# A helical minibinder on the acidic sheet of a phage tail protein

The binder covered a stretch of β-sheet and an adjoining loop on a P2 phage tail completion R family protein from Desulfovibrionaceae. Aspartates and glutamates dominated this surface, interspersed with small nonpolar residues and a few basic ones.

Target sequence: MRKIRGLIDHLLAVTGLPREQVEAFADKGTLMPTGRDLGPDGDGRAQVEAGVWKYDAVIRLQRYAGDGPTLMAVVLGWLADADPDRDGLVDPELDVAINDAHTCDVEIACEFEERLVIREDPQGPVAFDGRHWSMALPDISVADAVSGMRGQRG

Starting binder, 91 residues: SQEEAEKFLKALIKATKDKLSAVLASDLSEDEKQEKWEKVLDEAEEFLEKVLGGNEEIMEEFRRYKEEQKEKFKARRERKERFHEEAEENQ

Structure prediction before any mutation:
Amino acid sequence: MRKIRGLIDHLLAVTGLPREQVEAFADKGTLMPTGRDLGPDGDGRAQVEAGVWKYDAVIRLQRYAGDGPTLMAVVLGWLADADPDRDGLVDPELDVAINDAHTCDVEIACEFEERLVIREDPQGPVAFDGRHWSMALPDISVADAVSGMRGQRG
Amino acid sequence: SQEEAEKFLKALIKATKDKLSAVLASDLSEDEKQEKWEKVLDEAEEFLEKVLGGNEEIMEEFRRYKEEQKEKFKARRERKERFHEEAEENQ
């Protein structure tokens, strides 16, 4: 669930809200098996896209002192930069409950899809197709790795 | 061909999700949004059936998508209701 964590971190940085005023969860998570062969990695180990994980990110901000339209613009801006391949995903939704003249509670619903990639690993916990596999990890030695959120690799 | 049918299905789902996004962005009541949400899905299925109705694999895939979307809207309504109830309790 890397994308929801990236959005949470961005909202915390932009709003300055304390972490205890921000709640988040993934709702209606489904895994679509794909089994797409991605070819070997740099070490010659097989790589397979096990599936695509789809979920609804729900993020709540308590006693936010700004305005809803600004938060929506913040979310949309982050999505354009960090999650540009949103074809077929429903647009995010923002909901507001006014507390008083100065604060409101805000709920953001954002649909995400994340690829689950496995790599051949004799010590891996996943047994499939006569081989053992583990979850693929980001290559931290890549100079063009994006901090925060990673884009799609295909 | 089956490849062409799957490509058509993907394009239809993309167009359908755009219409569903427009429903959420509308000024309609939640009851009216739910009715229109389901209408958009039903009309997309009718259109798919006219074009590819003989392809049962594609039709079943869309019906699964449709049921998934109906369940997501229901969960959304329940979540929004809880959000507003909690806000009232905190006042």

All structures and outcomes here came from computation, not experiment.

The binder's helix 1 lay against the target loop running from D87 to D91, while helix 3 crossed the sheet. Each variant was made from the baseline, the best design up to that point, and compared with it.

## Helix 3 on the sheet, helix 1 on the loop

K72T ranked far below the baseline. The binder's K72, on helix 3, had formed salt bridges with the target's D56 and E111, and with threonine the complex could not be modelled reliably. A short, β-branched side chain probably could not span the distance to these carboxylates.

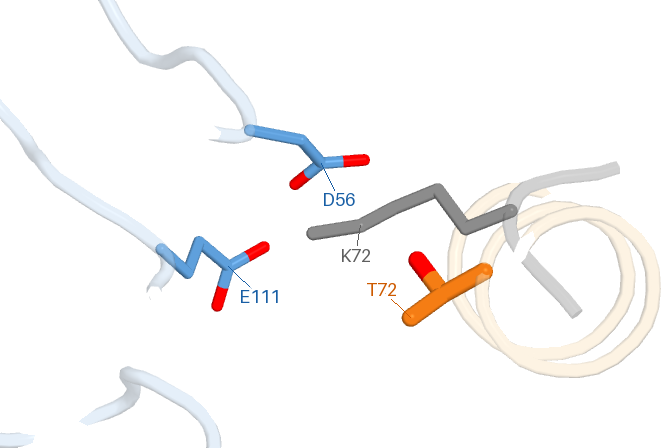
K72T is shown with the old side chain in gray, the new one in orange and target residues D56 and E111 in blue. Throughout, dashed lines are the polar contacts of just the one model drawn; the text goes by what most predictions agree on, which may be fewer bonds.

F83Q also scored far lower. The ring, further along helix 3, had rested on two target strands, across D95, V96, A97, D105, V106 and E107. Glutamine left the binder's placement uncertain, suggesting that this patch, despite its charges, called for a broad nonpolar face.

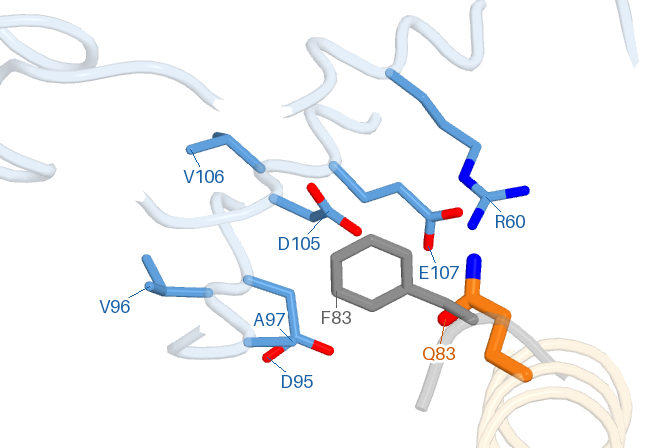
F83Q is laid onto the earlier design's pose, beside target residues R60, D95 to A97 and D105 to E107.

K72Y ranked about level with the baseline and was not kept. Tyrosine gave up both salt bridges but lay against the target's D56, V90 and E111. Loop contacts shifted too, with the binder's K17 trading a hydrogen bond to the target's G88 for a salt bridge to D91. Packing apparently compensated for the lost charge in this setting.

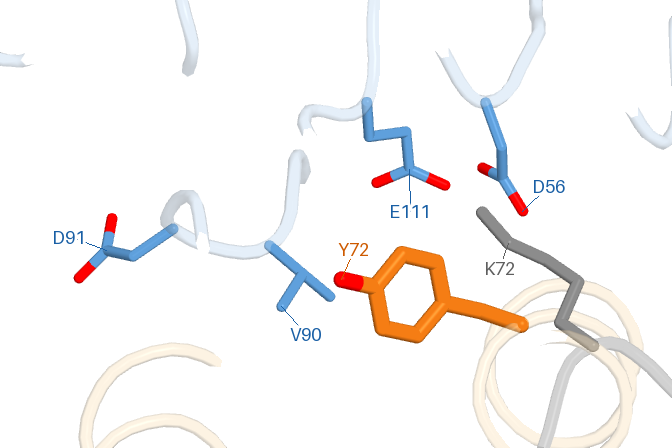
K72Y is shown with target residues D56, V90, D91 and E111.

K17F was expected to hurt. The lysine on helix 1 had run along the target's G88, L89 and V90 and donated a hydrogen bond to the G88 backbone. The variant gave no dependable model, perhaps because a rigid ring could neither follow the loop nor offer it a polar group.

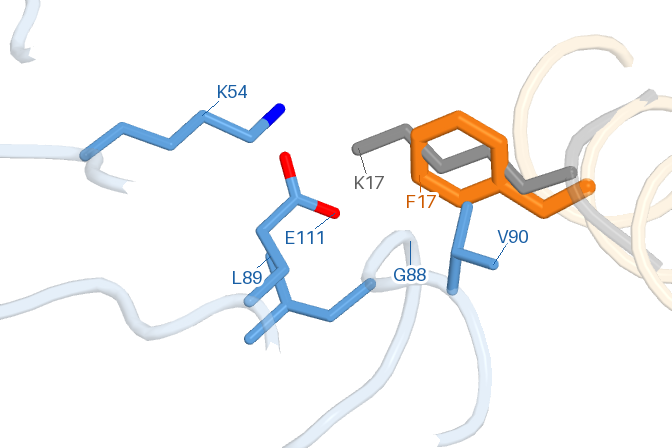
K17F appears with target residues K54, G88, L89, V90 and E111.

K72T/A87L scored far below the baseline. It removed the salt bridges to the target's D56 and E111 and enlarged an alanine that had only grazed the target's A97 and D105. No reliable arrangement emerged. K72T alone had fared similarly, so leucine brought no evident rescue, and its own effect remained unknown.

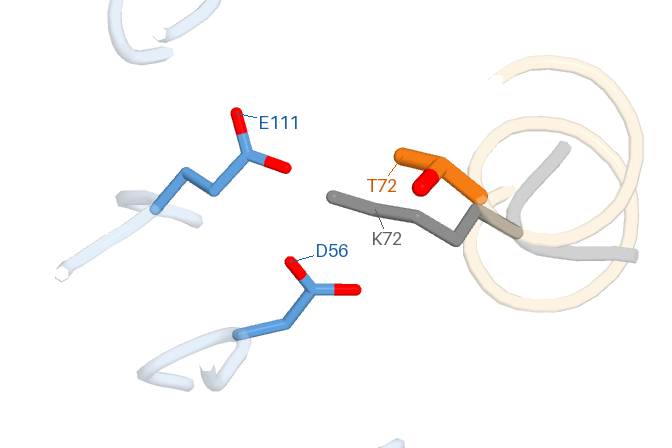
The K72T substitution is shown with target residues D56 and E111.

## The loop and the edges of the sheet

Q69R ranked far higher and became the baseline. The glutamine on helix 3 had made no lasting contact, whereas arginine formed a salt bridge with the target's E111, plausibly through its greater reach and positive charge. The binder's L24 and W37 also met the target's V90, and its Y65 hydrogen-bonded to the target's G88 backbone, while its K14 and K17 lost loop contacts. The gain may therefore have included a better seating on the loop.

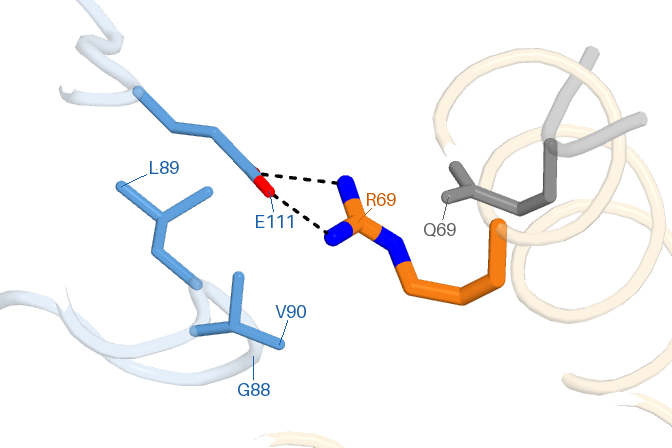
Q69R is shown with target residues G88, L89, V90 and E111.

S21A was expected to hurt badly. The serine on helix 1 had touched the target's D91 and hydrogen-bonded to its backbone, but alanine hardly reached it. The bond from the binder's Y65 to the target's G88 also disappeared, so one small hydroxyl may have helped to align the wider loop contact.

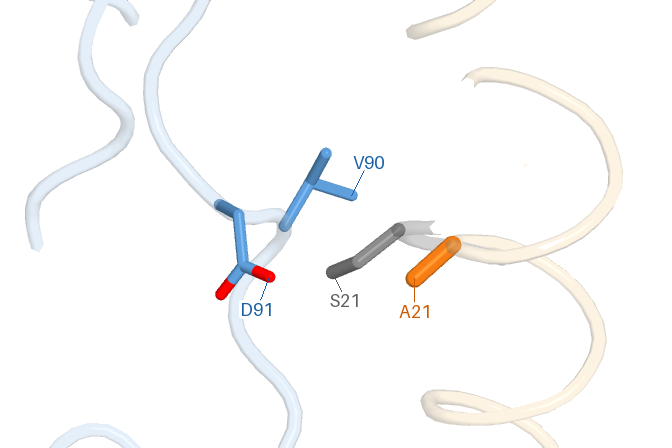
S21A appears beside target residues V90 and D91.

Q91I scored far below the baseline. The binder's C-terminal glutamine had hydrogen-bonded to the backbone of the target's I98, and isoleucine found no stable partner. Losing that tether may have mattered, though one terminal bond scarcely explained so large a drop.

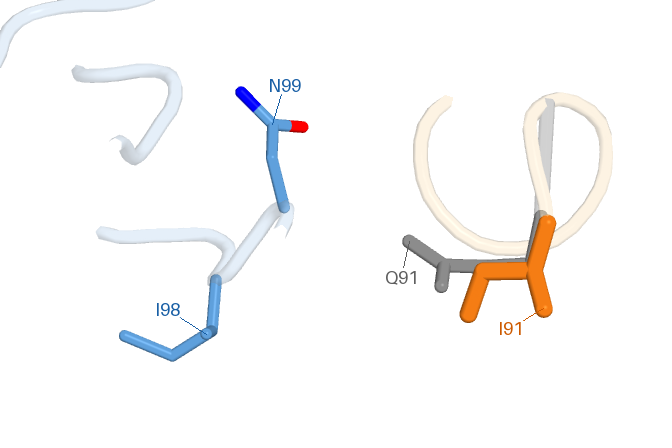
Q91I is shown with target residues I98 and N99.

E68V/K72Q ranked lower. On helix 3, valine gave up a salt bridge to the target's K54 and only brushed that residue and T30. Glutamine replaced a salt bridge to the target's D56 with a hydrogen bond to E111. The binder's R69 also came close to the like charge of the target's K54. Poorer charge pairing was a likely cause, but the cost could not be assigned to either substitution.

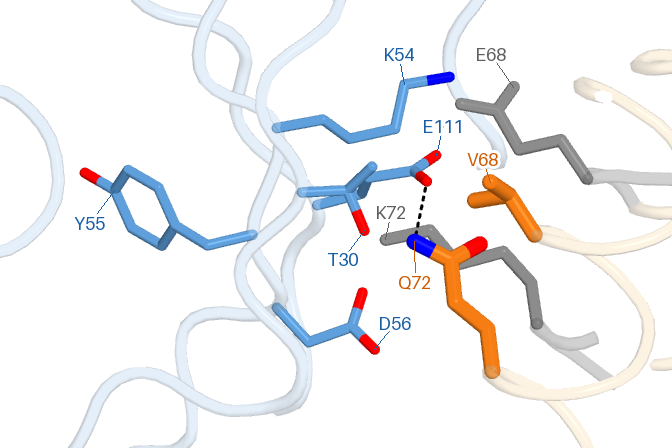
E68V/K72Q is shown with target residues T30, K54, Y55, D56 and E111.

R76P ranked far lower. The arginine had lain against the target's E93 and formed a salt bridge with it, and the proline variant could not be placed with confidence. Proline lacks a backbone NH, so it probably disrupted helix 3 as well as removing the charge pair.

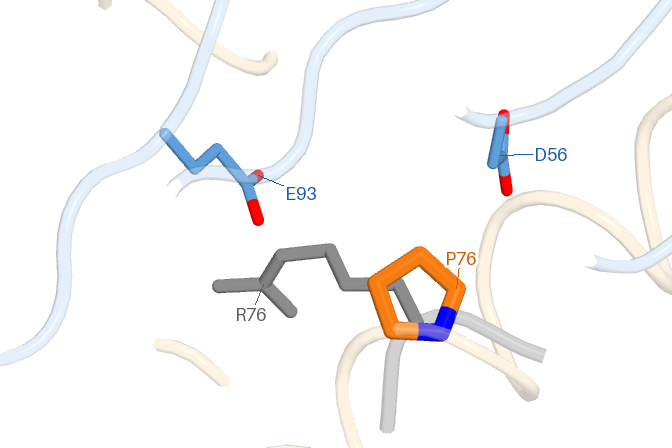
R76P appears with target residues D56 and E93.

S21N scored above the baseline and was carried forward. Asparagine kept serine's hydrogen bond to the backbone of the target's D91, added one to the D91 side chain and touched V90. The binder's K17 also regained contact with the target's V90. Taken with the alanine result, this suggested that the position rewarded a compact hydrogen-bonding group, with an amide reaching more partners than a hydroxyl.

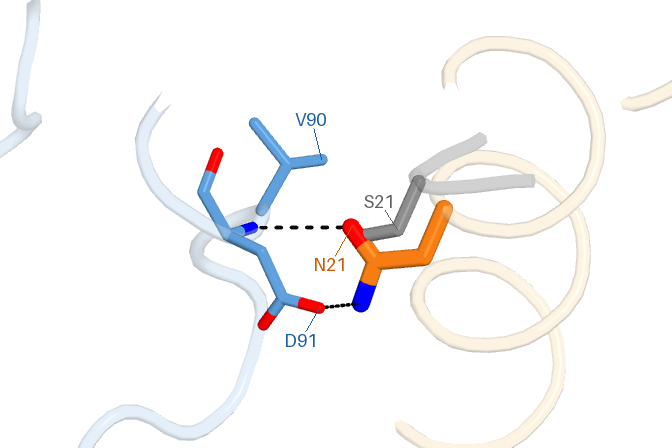
S21N is shown beside target residues V90 and D91.

## Along helix 3 and beside it

E61R left the ranking essentially unchanged and was not retained. Neither glutamate nor arginine made persistent contact with the target from this point on helix 3. Reversing a charge apparently did little without a partner in reach, even against an acidic target.

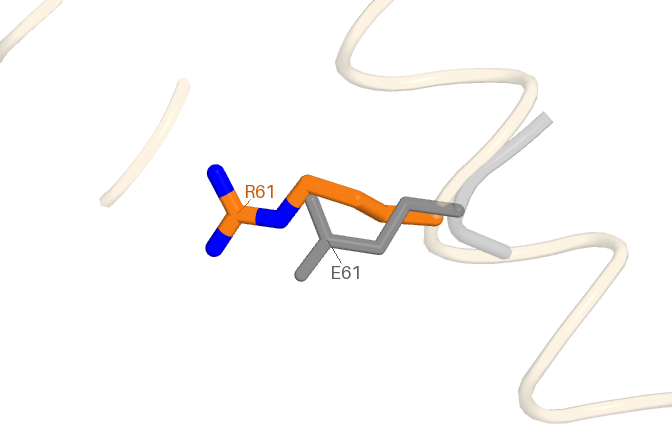
E61R is shown with no target residue near enough to be drawn.

F83E was expected to hurt severely. The ring's packing across the target's D95 to A97 and D105 to E107 gave way to a complex too uncertain to interpret. Charge repulsion may have contributed, but neutral glutamine had also scored far lower, pointing to loss of the large nonpolar ring as the shared cause.

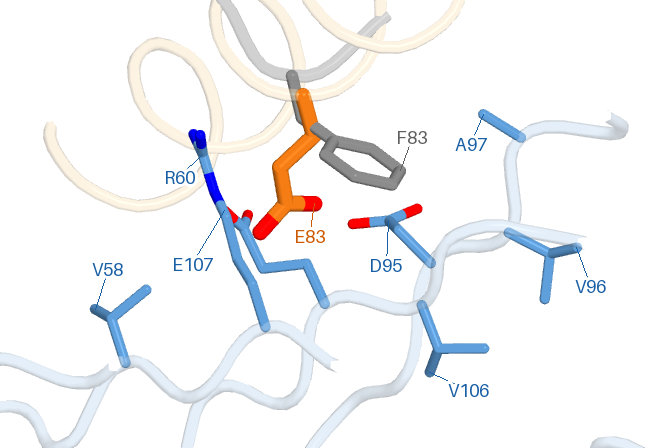
F83E is laid onto the earlier design's pose, with target residues V58, R60, D95 to A97, V106 and E107.

R69N scored far below the baseline. The salt bridge to the target's E111 vanished without replacement, as did loop contacts from the binder's K10 and Y65. Like the original glutamine, this neutral amide found no steady partner, supporting the inference that length and positive charge mattered here.

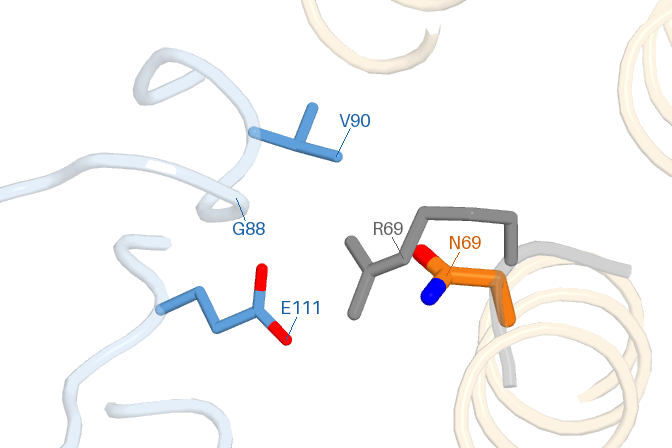
R69N appears with target residues G88, V90 and E111.

K80R ranked on a par with the baseline, so lysine stayed. Both side chains rested against the target's D95 and formed a salt bridge with it. Either long, basic residue seemed adequate.

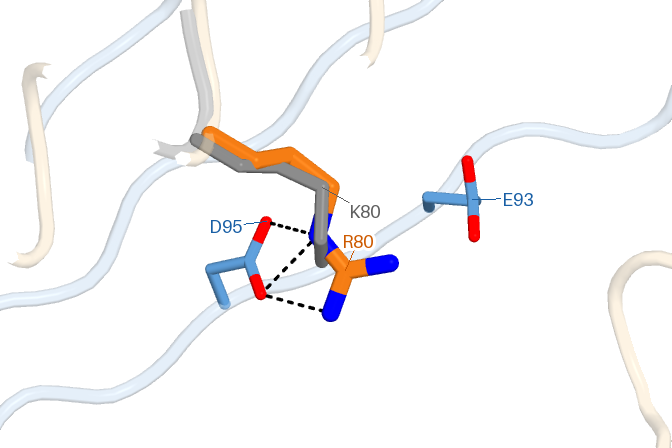
K80R is shown with target residues E93 and D95.

W37I/A75S ranked higher, and both substitutions entered the baseline. The tryptophan on helix 2 had only skimmed the target's V90, and isoleucine made no steady contact. On helix 3, serine sat against the target's K28 as alanine had. The binder's K80 gained a salt bridge to the target's E93, hinting at a small adjustment in fit, but the local contacts did not explain the gain and neither substitution was tested alone.

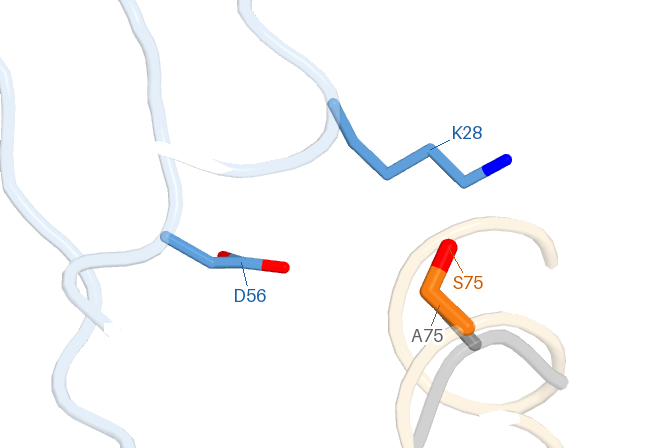
The A75S substitution is shown with target residues K28 and D56.

K72Y, made on this later baseline, scored far lower. Tyrosine again lay against the target's D56, V90 and E111, with a hydrogen bond to D56 replacing the salt bridge. The binder's Y65 lost its hold on the target's G88, and its R69 came near the positive charge of the target's K54. The same substitution had been neutral earlier, so the ring may have conflicted with the arrangement that accompanied R69, although the other intervening substitutions could also have mattered.

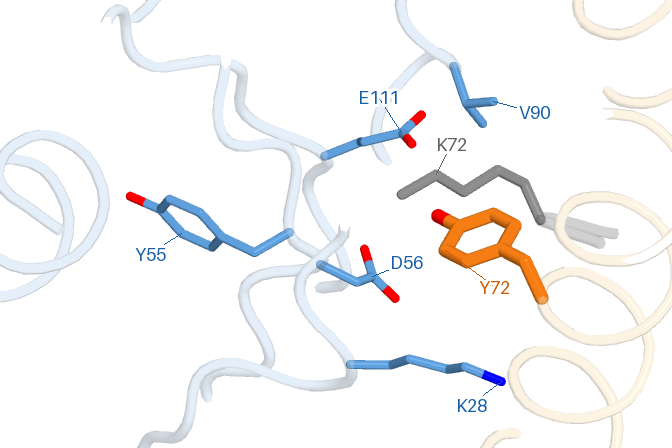
K72Y appears with target residues K28, Y55, D56, V90 and E111.

## The interface as a whole

The best design carried S21N/W37I/Q69R/A75S. It ranked far above the start, and its interface was predicted with confidence.

Final sequence: SQEEAEKFLKALIKATKDKLNAVLASDLSEDEKQEKIEKVLDEAEEFLEKVLGGNEEIMEEFRRYKEERKEKFKSRRERKERFHEEAEENQ

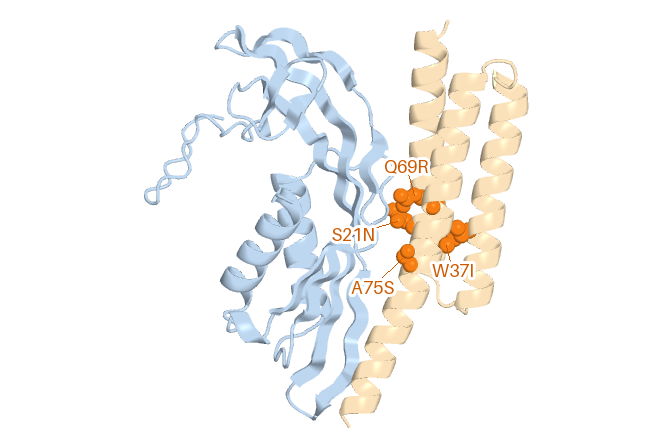
The final complex is shown with the target in pale blue, the binder in pale orange and the side chains that differ from the start as orange spheres.

The predictions favored a row of long, basic side chains on helix 3 facing the acidic sheet. The binder's R69, K72 and R76 paired with the target's E111, D56 and E93 respectively, and either lysine or arginine at binder position 80 served the target's D95. The binder's R79 and E86 formed further salt bridges but were never varied. Beyond the basic row, the models favored a broad aromatic ring at binder position 83, lying across two strands.

At the target loop, they favored a small hydrogen-bonding residue at binder position 21, with asparagine the best of those tried, supported by the binder's K17 and Y65. Glutamine outranked isoleucine at binder position 91, although its hydrogen bond was not among the final contacts, and the binder's I37 and S75 were supported only as a pair. The predictions argued against shortening the side chain at binder position 69 or 72, putting rings at 17 or, in the final setting, at 72, removing the polar group at 21, replacing the ring at 83 with a polar residue, and placing proline in the middle of helix 3.